Mutating a minibinder against an Actinomycetota phosphoesterase

A glutamate at the start of a short, acidic helix marked this site on the target, a phosphoesterase from Actinomycetota. Beside it lay a small hydrophobic patch, bordered by basic residues. All structures and binding outcomes here were computer predictions, not assay measurements.

Target sequence: MKRIDIISDTHGRLSRALLAEIKGADLVIHAGDLTSEADWDMLQNYGPIKAVLGNNDSFYNYDPPLKRLNTFEYEGLVFAVSHYREDLPVGAIDVGVCGHTHRARVAEQGRCLVVNPGSATSPRDSAKPSIARMYVEDGKVVSVDILRIASAWE

Starting binder: QLTRTFTVRLPDGREVTVTVTVSKENGRYYPIVEITAPSPEAFNAAYRASRADREAFRAEAERELDQ

Predicted structure:
């Protein structure tokens, strides 16, 4: 069984607490709006990592470089990551990951499970930031949960 | 863990402090960079300006942590 930690919309405020929370994941996914080259570089040490550009990422020099859509296979499942939910190719994938809204949501759209982890630093749906934690095994999603985490100010 | 702080002078004359902490856990290194800056632009400018110093310190810290 593999653990996937899904975060998004960190807006340059990647904290020690958030890094500690995702430590030990088998895969990290970031659904965009990093807005910090330093945060991207720090996340490389918590990988493997898959990520995309968000609407606020245009003026940053990320290394390795990022695209607006990232499609990949992991543990027998086809994933796509896009900052905007409407850009996910839901008919061609098993799991879609998106962000942008700062509102956590897990829903099925056809055969595709669509996950928005909310904002790990600046939630719009709760007083507490959130991430998503997914477990996969034998080519199936075993579980996905929205976890509310401590803010950097608490 | 090992920590080093750099003072960076930006082109507009402001001085910004960049602090790097490096730890090791289960054979992996975890660098954390902390910068207090008045704007995202100043933050990224300080991050970029400190690159050589941060890379040199990280290499030194990794060698020390391997002992």
């Amino acid at each position: 069984m593999k653990r996937i930690d899904i975060i998004s919309d960190t807006h340059g405020r990647l904290s020690r607490a958030l890094l500690a929370e995702i430590k030990g994941a088998d895969l990290v996914i970031h659904a965009g709006d990093l807005t910090s080259e330093a945060d991207w570089d720090m996340l490389q040490n918590y990988g493997p990592i898959k990520a995309v550009l968000g609407n606020n990422d245009s003026f940053y020099n990320y290394d390795p470089p990022l695209k607006r859509l990232n499609t990949f296979e992991y543990e027998g499942l086809v994933f796509a990551v896009s900052h905007y939910r409407e850009d996910l190719p839901v008919g061609a994938i098993d799991v879609g990951v998106c962000g942008h809204t700062h509102r956590a949501r897990v829903a099925e759209q056809g055969r595709c499970l669509v996950v928005n982890p909310g904002s790990a630093t600046s939630p719009r749906d709760s007083a507490k930031p959130s991430i998503a934690r997914m477990y996969v095994e034998d080519g199936k999603v075993v579980s996905v949960d929205i976890l509310r985490i401590a803010s950097a100010w608490e | 863990q090992l920590t080093r702080t750099f003072t960076v002078r930006l082109p507009d004359g402001r001085e910004v402090t960049v602090t790097v902490t490096v730890s090791k856990e289960n054979g992996r290194y975890y660098p954390i960079v902390e910068i207090t800056a008045p704007s995202p632009e100043a933050f990224n400018a300080a991050y970029r300006a400190s690159r050589a110093d941060r890379e040199a310190f990280r290499a030194e810290a990794e060698r020390e942590l391997d002992q």

The 67-residue binder met the site mainly with its third strand and its helix. Each mutant was built on, and compared with, the best design so far, called the reference.

Mutant 1. Tyr47 to Lys, in the binder's helix, appeared to disfavor predicted binding strongly. The tyrosine had rested against target Glu37, Ala38 and Asp41 and hydrogen-bonded to Asp41. With lysine, the complex could not be modelled reliably. A positive charge looked suited to these acids, but apparently could not replace a broad ring with a hydroxyl at its tip.

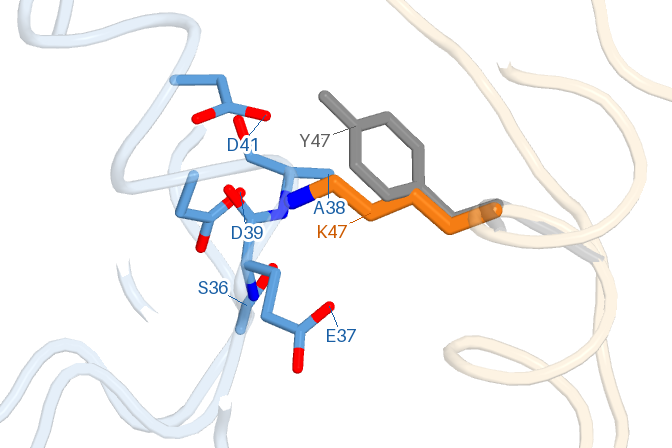
Tyr47 to Lys, overlaid on the earlier pose near target Glu37, Ala38 and Asp41, with the old side chain gray, the new one orange and target residues blue. In every panel, a dashed line is a polar contact in that particular model; some don't hold up in repeat predictions, and the text doesn't count them.

Mutant 2. Glu34 to Ser with Tyr47 to Asn was predicted to bind far worse than the reference. The pair removed a third-strand salt bridge to target Arg16 along with the tyrosine ring, and no dependable binding arrangement emerged. The two losses could not be separated.

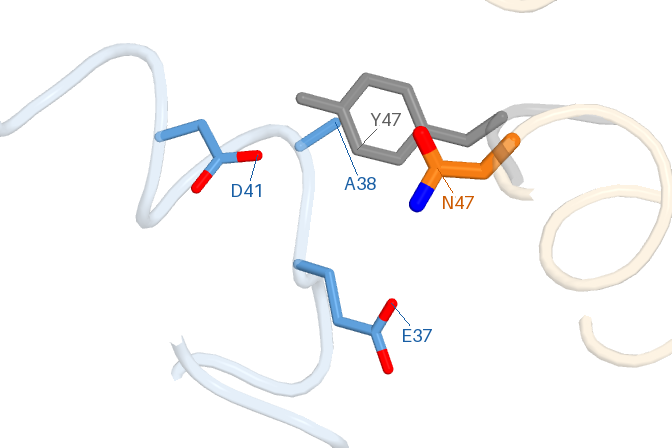
Tyr47 to Asn, overlaid on the earlier pose near target Glu37, Ala38 and Asp41.

Mutant 3. After Arg28 to Lys and Phe43 to Trp, predicted affinity stood far below the reference's. Arg28, on the third strand, had hydrogen-bonded to the backbone of target Asn45 and Gly47, while Phe43, in the helix, had leaned on target Ala38. The mutant's placement was uncertain, and either lost hydrogen bonds or added bulk could have been responsible.

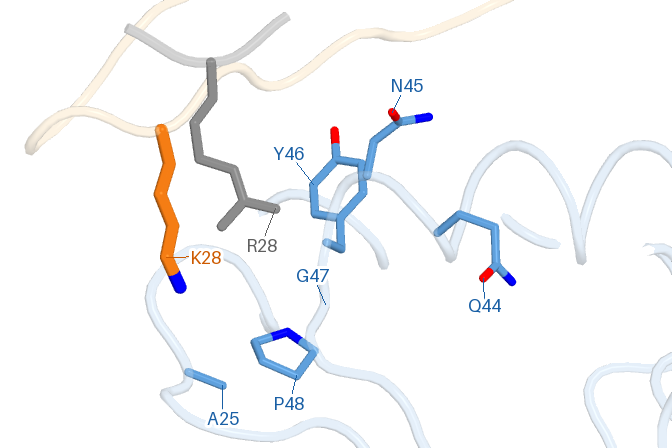
Arg28 to Lys beside target Asn45, Tyr46 and Gly47.

Mutant 4. Ile32 to Val, on the third strand, weakened modelled binding. Isoleucine had touched target Arg16, Leu19 and Met42. Valine, one carbon shorter, no longer reached Leu19, so it probably filled this hydrophobic patch less well.

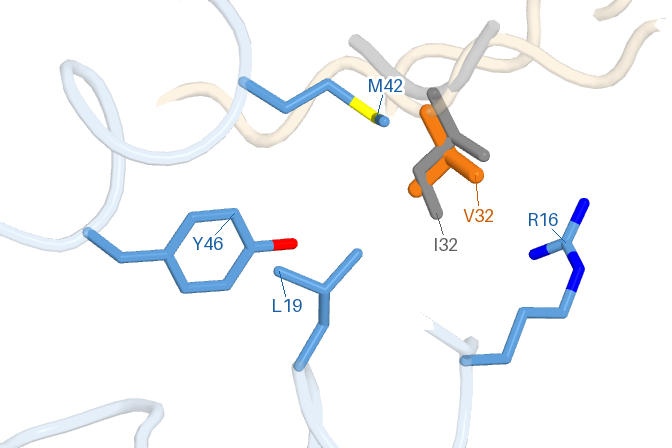
Ile32 to Val among target Arg16, Leu19 and Met42.

Mutant 5. With Pro31 to Met, predicted affinity fell. This third-strand proline had sat against target Asn45, whereas the methionine mutant had no trustworthy position on the target. Proline's compact ring and restricted backbone may both have helped.

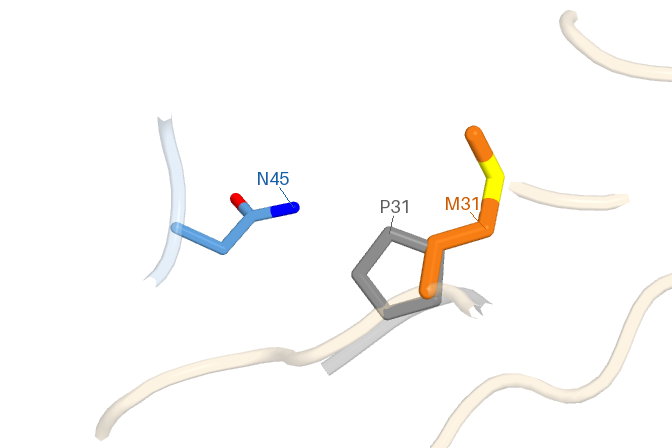
Pro31 to Met next to target Asn45.

Mutant 6. Pro40 to Lys, in the helix, outperformed the reference in predicted binding. Proline had only grazed target Tyr60. Lysine hydrogen-bonded to target Thr35 and the backbone of target His11, its long chain apparently delivering a donor to loops that proline could not reach. This mutant became the reference.

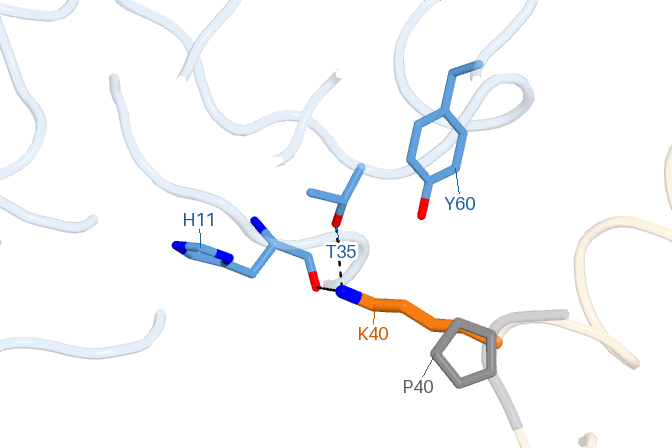
Pro40 to Lys near target His11, Thr35 and Tyr60.

Mutant 7. Tyr30 to Trp, on the third strand, appeared to disfavor modelled binding heavily. Both rings lay against target Lys23 and Tyr46, so the contacts did not explain the drop. The larger indole may simply have fitted poorly.

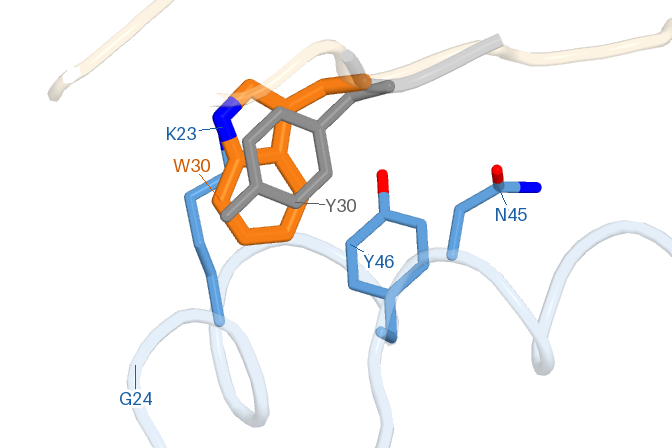
Tyr30 to Trp beside target Lys23 and Tyr46.

Mutant 8. The Lys40 to Tyr mutant was judged a much poorer binder in the prediction. It gave up the hydrogen bonds to target His11 and Thr35 and only brushed Thr35 and Tyr60. A rigid ring seemed unable to follow lysine's path to those acceptors.

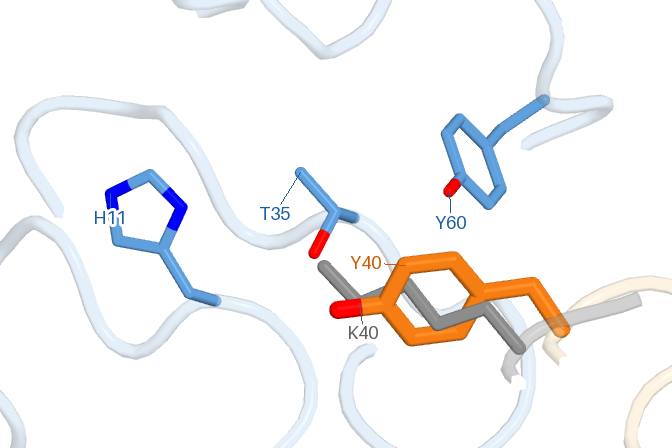
Lys40 to Tyr near target His11, Thr35 and Tyr60.

Mutant 9. Phe43 to Trp with Tyr47 to Ala left expected affinity far below the reference's. One helix ring facing target Ala38 grew, while the other, which also bonded to target Asp41, disappeared. No credible complex was found. If the extra bulk offered any compensation, it was not enough.

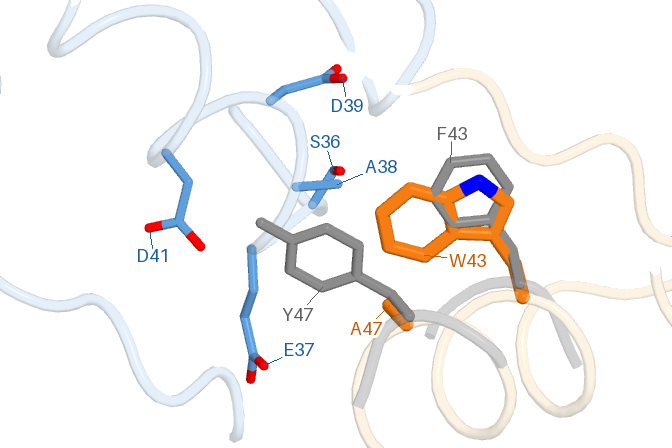
Phe43 to Trp and Tyr47 to Ala, overlaid on the earlier pose near target Glu37, Ala38 and Asp41.

Mutant 10. Val33 to Tyr, on the third strand, improved predicted binding. Valine had hardly reached target Met42, but tyrosine covered Ala38, Asp41 and Met42 and hydrogen-bonded to Asp41. Elsewhere, binder Asn44 gained packing and a hydrogen bond with target Glu37, binder Arg54 formed a salt bridge with target Asp41, and binder Thr21 lost its hydrogen bond to target Arg16. The ring probably filled unused space against the acidic helix, and it was carried forward.

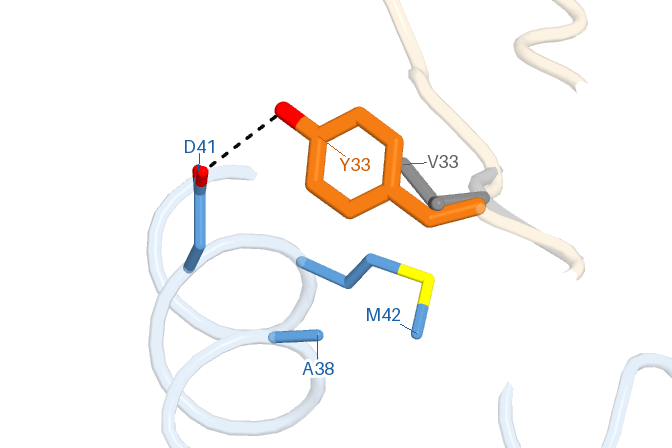
Val33 to Tyr against target Ala38, Asp41 and Met42.

Mutant 11. With Tyr30 to Gln, computed affinity fell sharply. The ring against target Lys23 and Tyr46 was gone, and the binder's placement became unreliable. Together with the tryptophan result, this suggested a need for a flat side chain of about tyrosine's size.

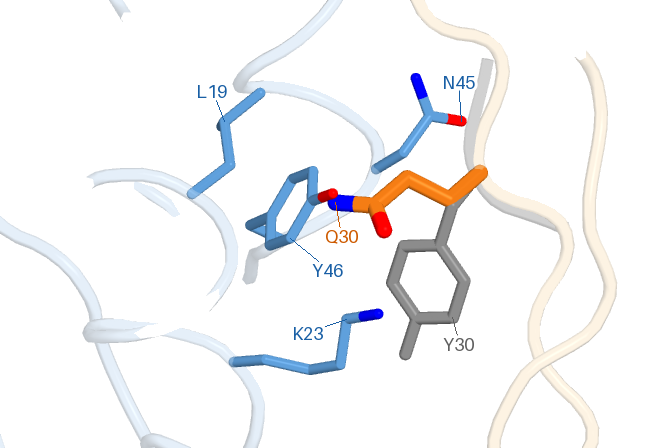
Tyr30 to Gln, overlaid on the earlier pose near target Lys23, Asn45 and Tyr46.

Mutant 12. Lys40 to Ser with Tyr47 to Gln left the reference as much the better predicted binder. Serine was presumably too short to reach target His11 and Thr35, and glutamine offered no ring for target Glu37, Ala38 and Asp41. With no convincing model of the complex, each mutation's share stayed unknown.

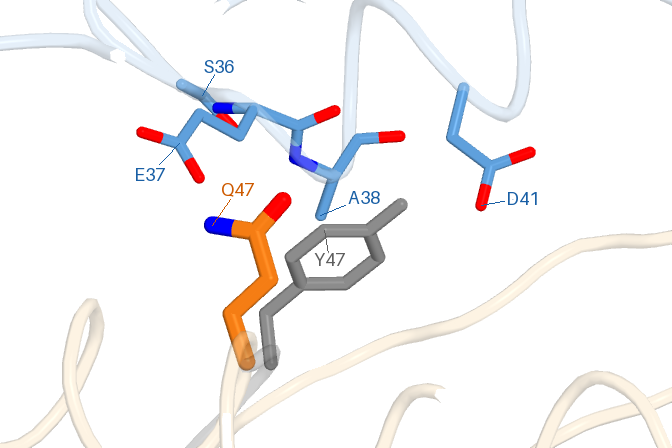
Tyr47 to Gln, overlaid on the earlier pose near target Glu37, Ala38 and Asp41.

Mutant 13. Lys24 to Arg, on the second strand, appeared neutral for predicted binding. Neither side chain made lasting contact with the target, and the charge was unchanged. Lys24 stayed.

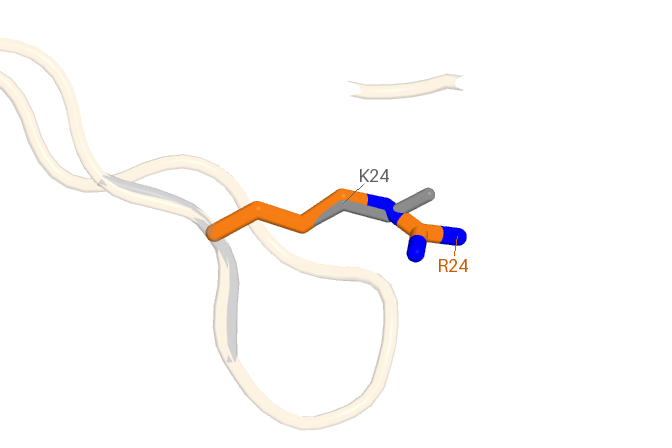
Lys24 to Arg, with no target residue close enough to draw.

Mutant 14. The Arg48 to Glu mutant was predicted to bind far worse. From the binder's helix, arginine had formed a salt bridge with target Glu37. The reversal likely turned attraction into repulsion, and the binder could no longer be placed with confidence.

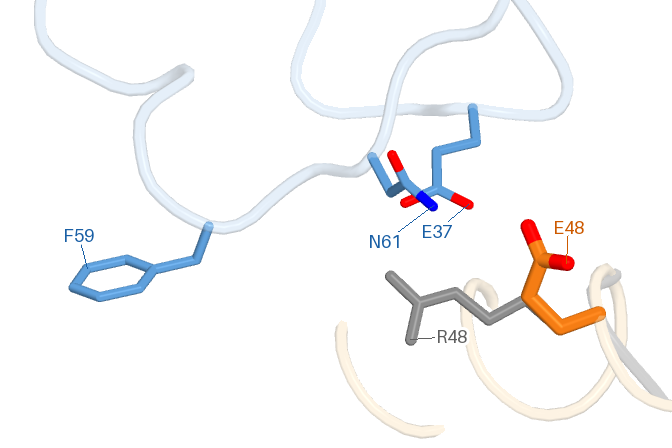
Arg48 to Glu, overlaid on the earlier pose near target Glu37, Phe59 and Asn61.

Mutant 15. After Glu25 to Asp, on the second strand, predicted affinity stood about level with the reference's. The shorter acid kept the salt bridge to target Lys23, whose flexible chain could probably accommodate either length. The reference was unchanged.

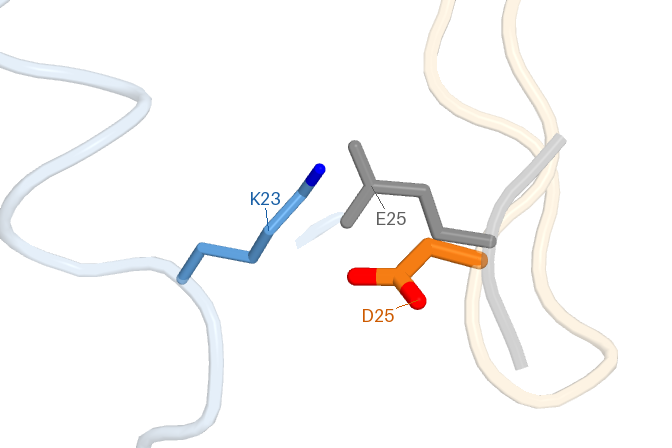
Glu25 to Asp beside target Lys23.

Mutant 16. Thr5 to Glu held modelled binding about steady. This first-strand position had no persistent target contact before or after, so the new charge apparently had little to act on. It was not kept.

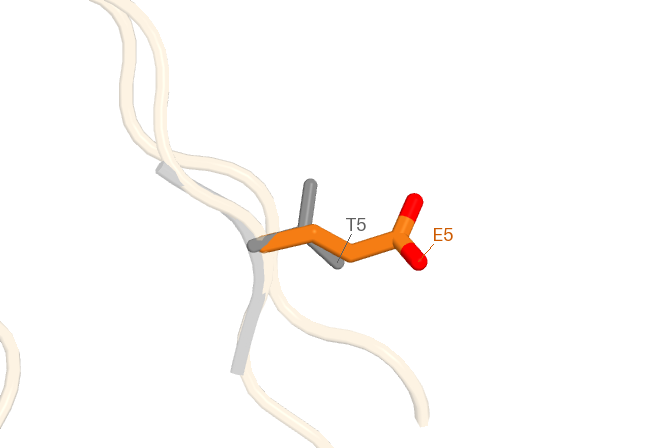
Thr5 to Glu, with no target residue close enough to draw.

Mutant 17. With Glu25 to Asp and Phe43 to Ala, predicted affinity rose. Asp25 kept the salt bridge to target Lys23 and also nestled against it. Ala43 gave up the contact with target Ala38, while binder Tyr33 and Arg54 lost theirs with target Asp41. Since Asp25 alone had been neutral, the gain pointed to Ala43 or to the combination. The contacts did not explain it well, though removing a ring may have eased crowding near Ala38. Both mutations were carried forward.

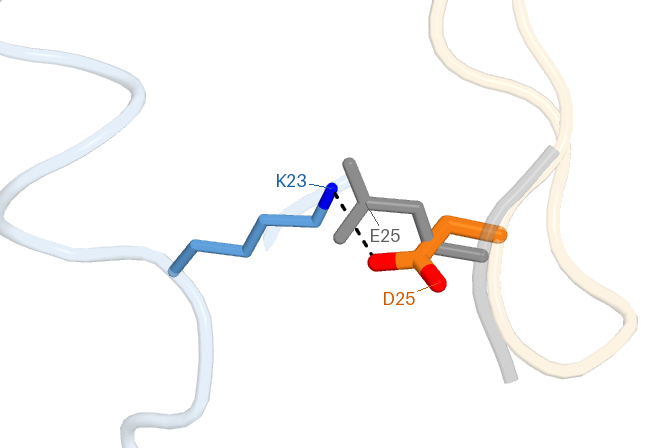
Glu25 to Asp beside target Lys23.

Mutant 18. Arg28 to Ala roughly matched the reference in predicted binding. By now the arginine only skimmed target Asn45 and Gly47, so little was lost when alanine made no stable contact. That hinted at Trp43 as the problem in mutant 3, although the background had changed. Arg28 stayed.

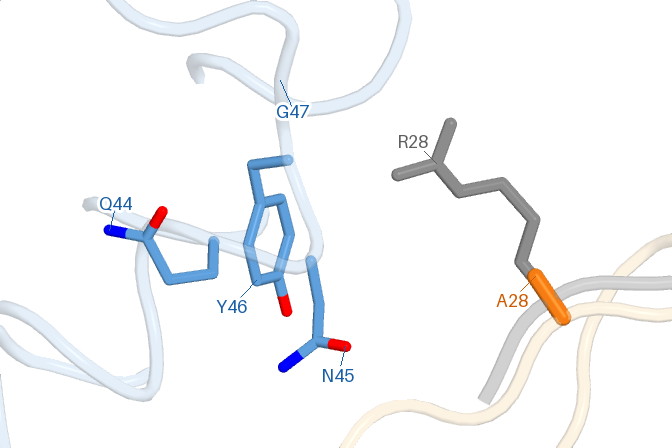
Arg28 to Ala near target Asn45 and Gly47.

The best design overall was mutant 17, carrying Glu25 to Asp, Val33 to Tyr, Pro40 to Lys and Phe43 to Ala. It was predicted to bind far better than the starting binder, with a confidently modelled interface.

Final binder: QLTRTFTVRLPDGREVTVTVTVSKDNGRYYPIYEITAPSKEAANAAYRASRADREAFRAEAERELDQ

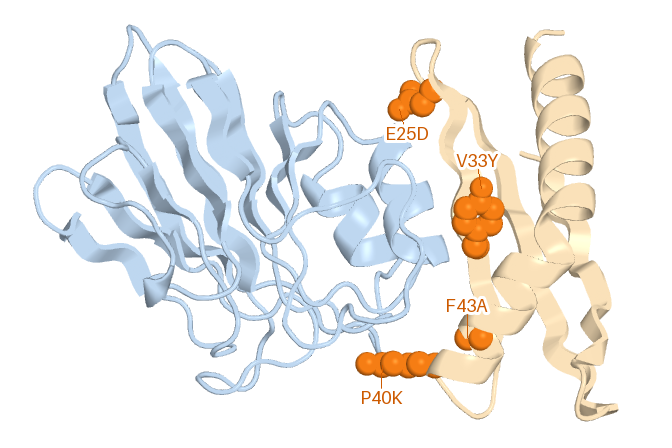
The final complex, with the target pale blue, the binder pale orange and side chains that differ from the start as orange spheres.

Along the target's acidic helix, the predictions favored binder Tyr47 over Glu37, Ala38 and Asp41, Tyr33 on Ala38 and Met42, and a positive Arg48 opposite Glu37. They also favored a long hydrogen-bond donor, Lys40, reaching target His11 and Thr35. On the third strand, they preferred Tyr30 against target Lys23 and Tyr46, compact Pro31 against Asn45, and Ile32 on Arg16 and Met42. Either acid served at binder position 25, facing target Lys23, and the best design had a small residue at 43. Binder Glu34, Asn44 and Arg58 made polar contacts with target Arg16, Glu37 and Asn45, respectively, but were never mutated alone.

The predictions argued against replacing binder Tyr30 or Tyr47, putting an acid at 48 or an aromatic at 40, shortening Ile32, or swapping Pro31 for methionine. Tryptophan at 43 also looked risky, though it was only tried alongside other mutations.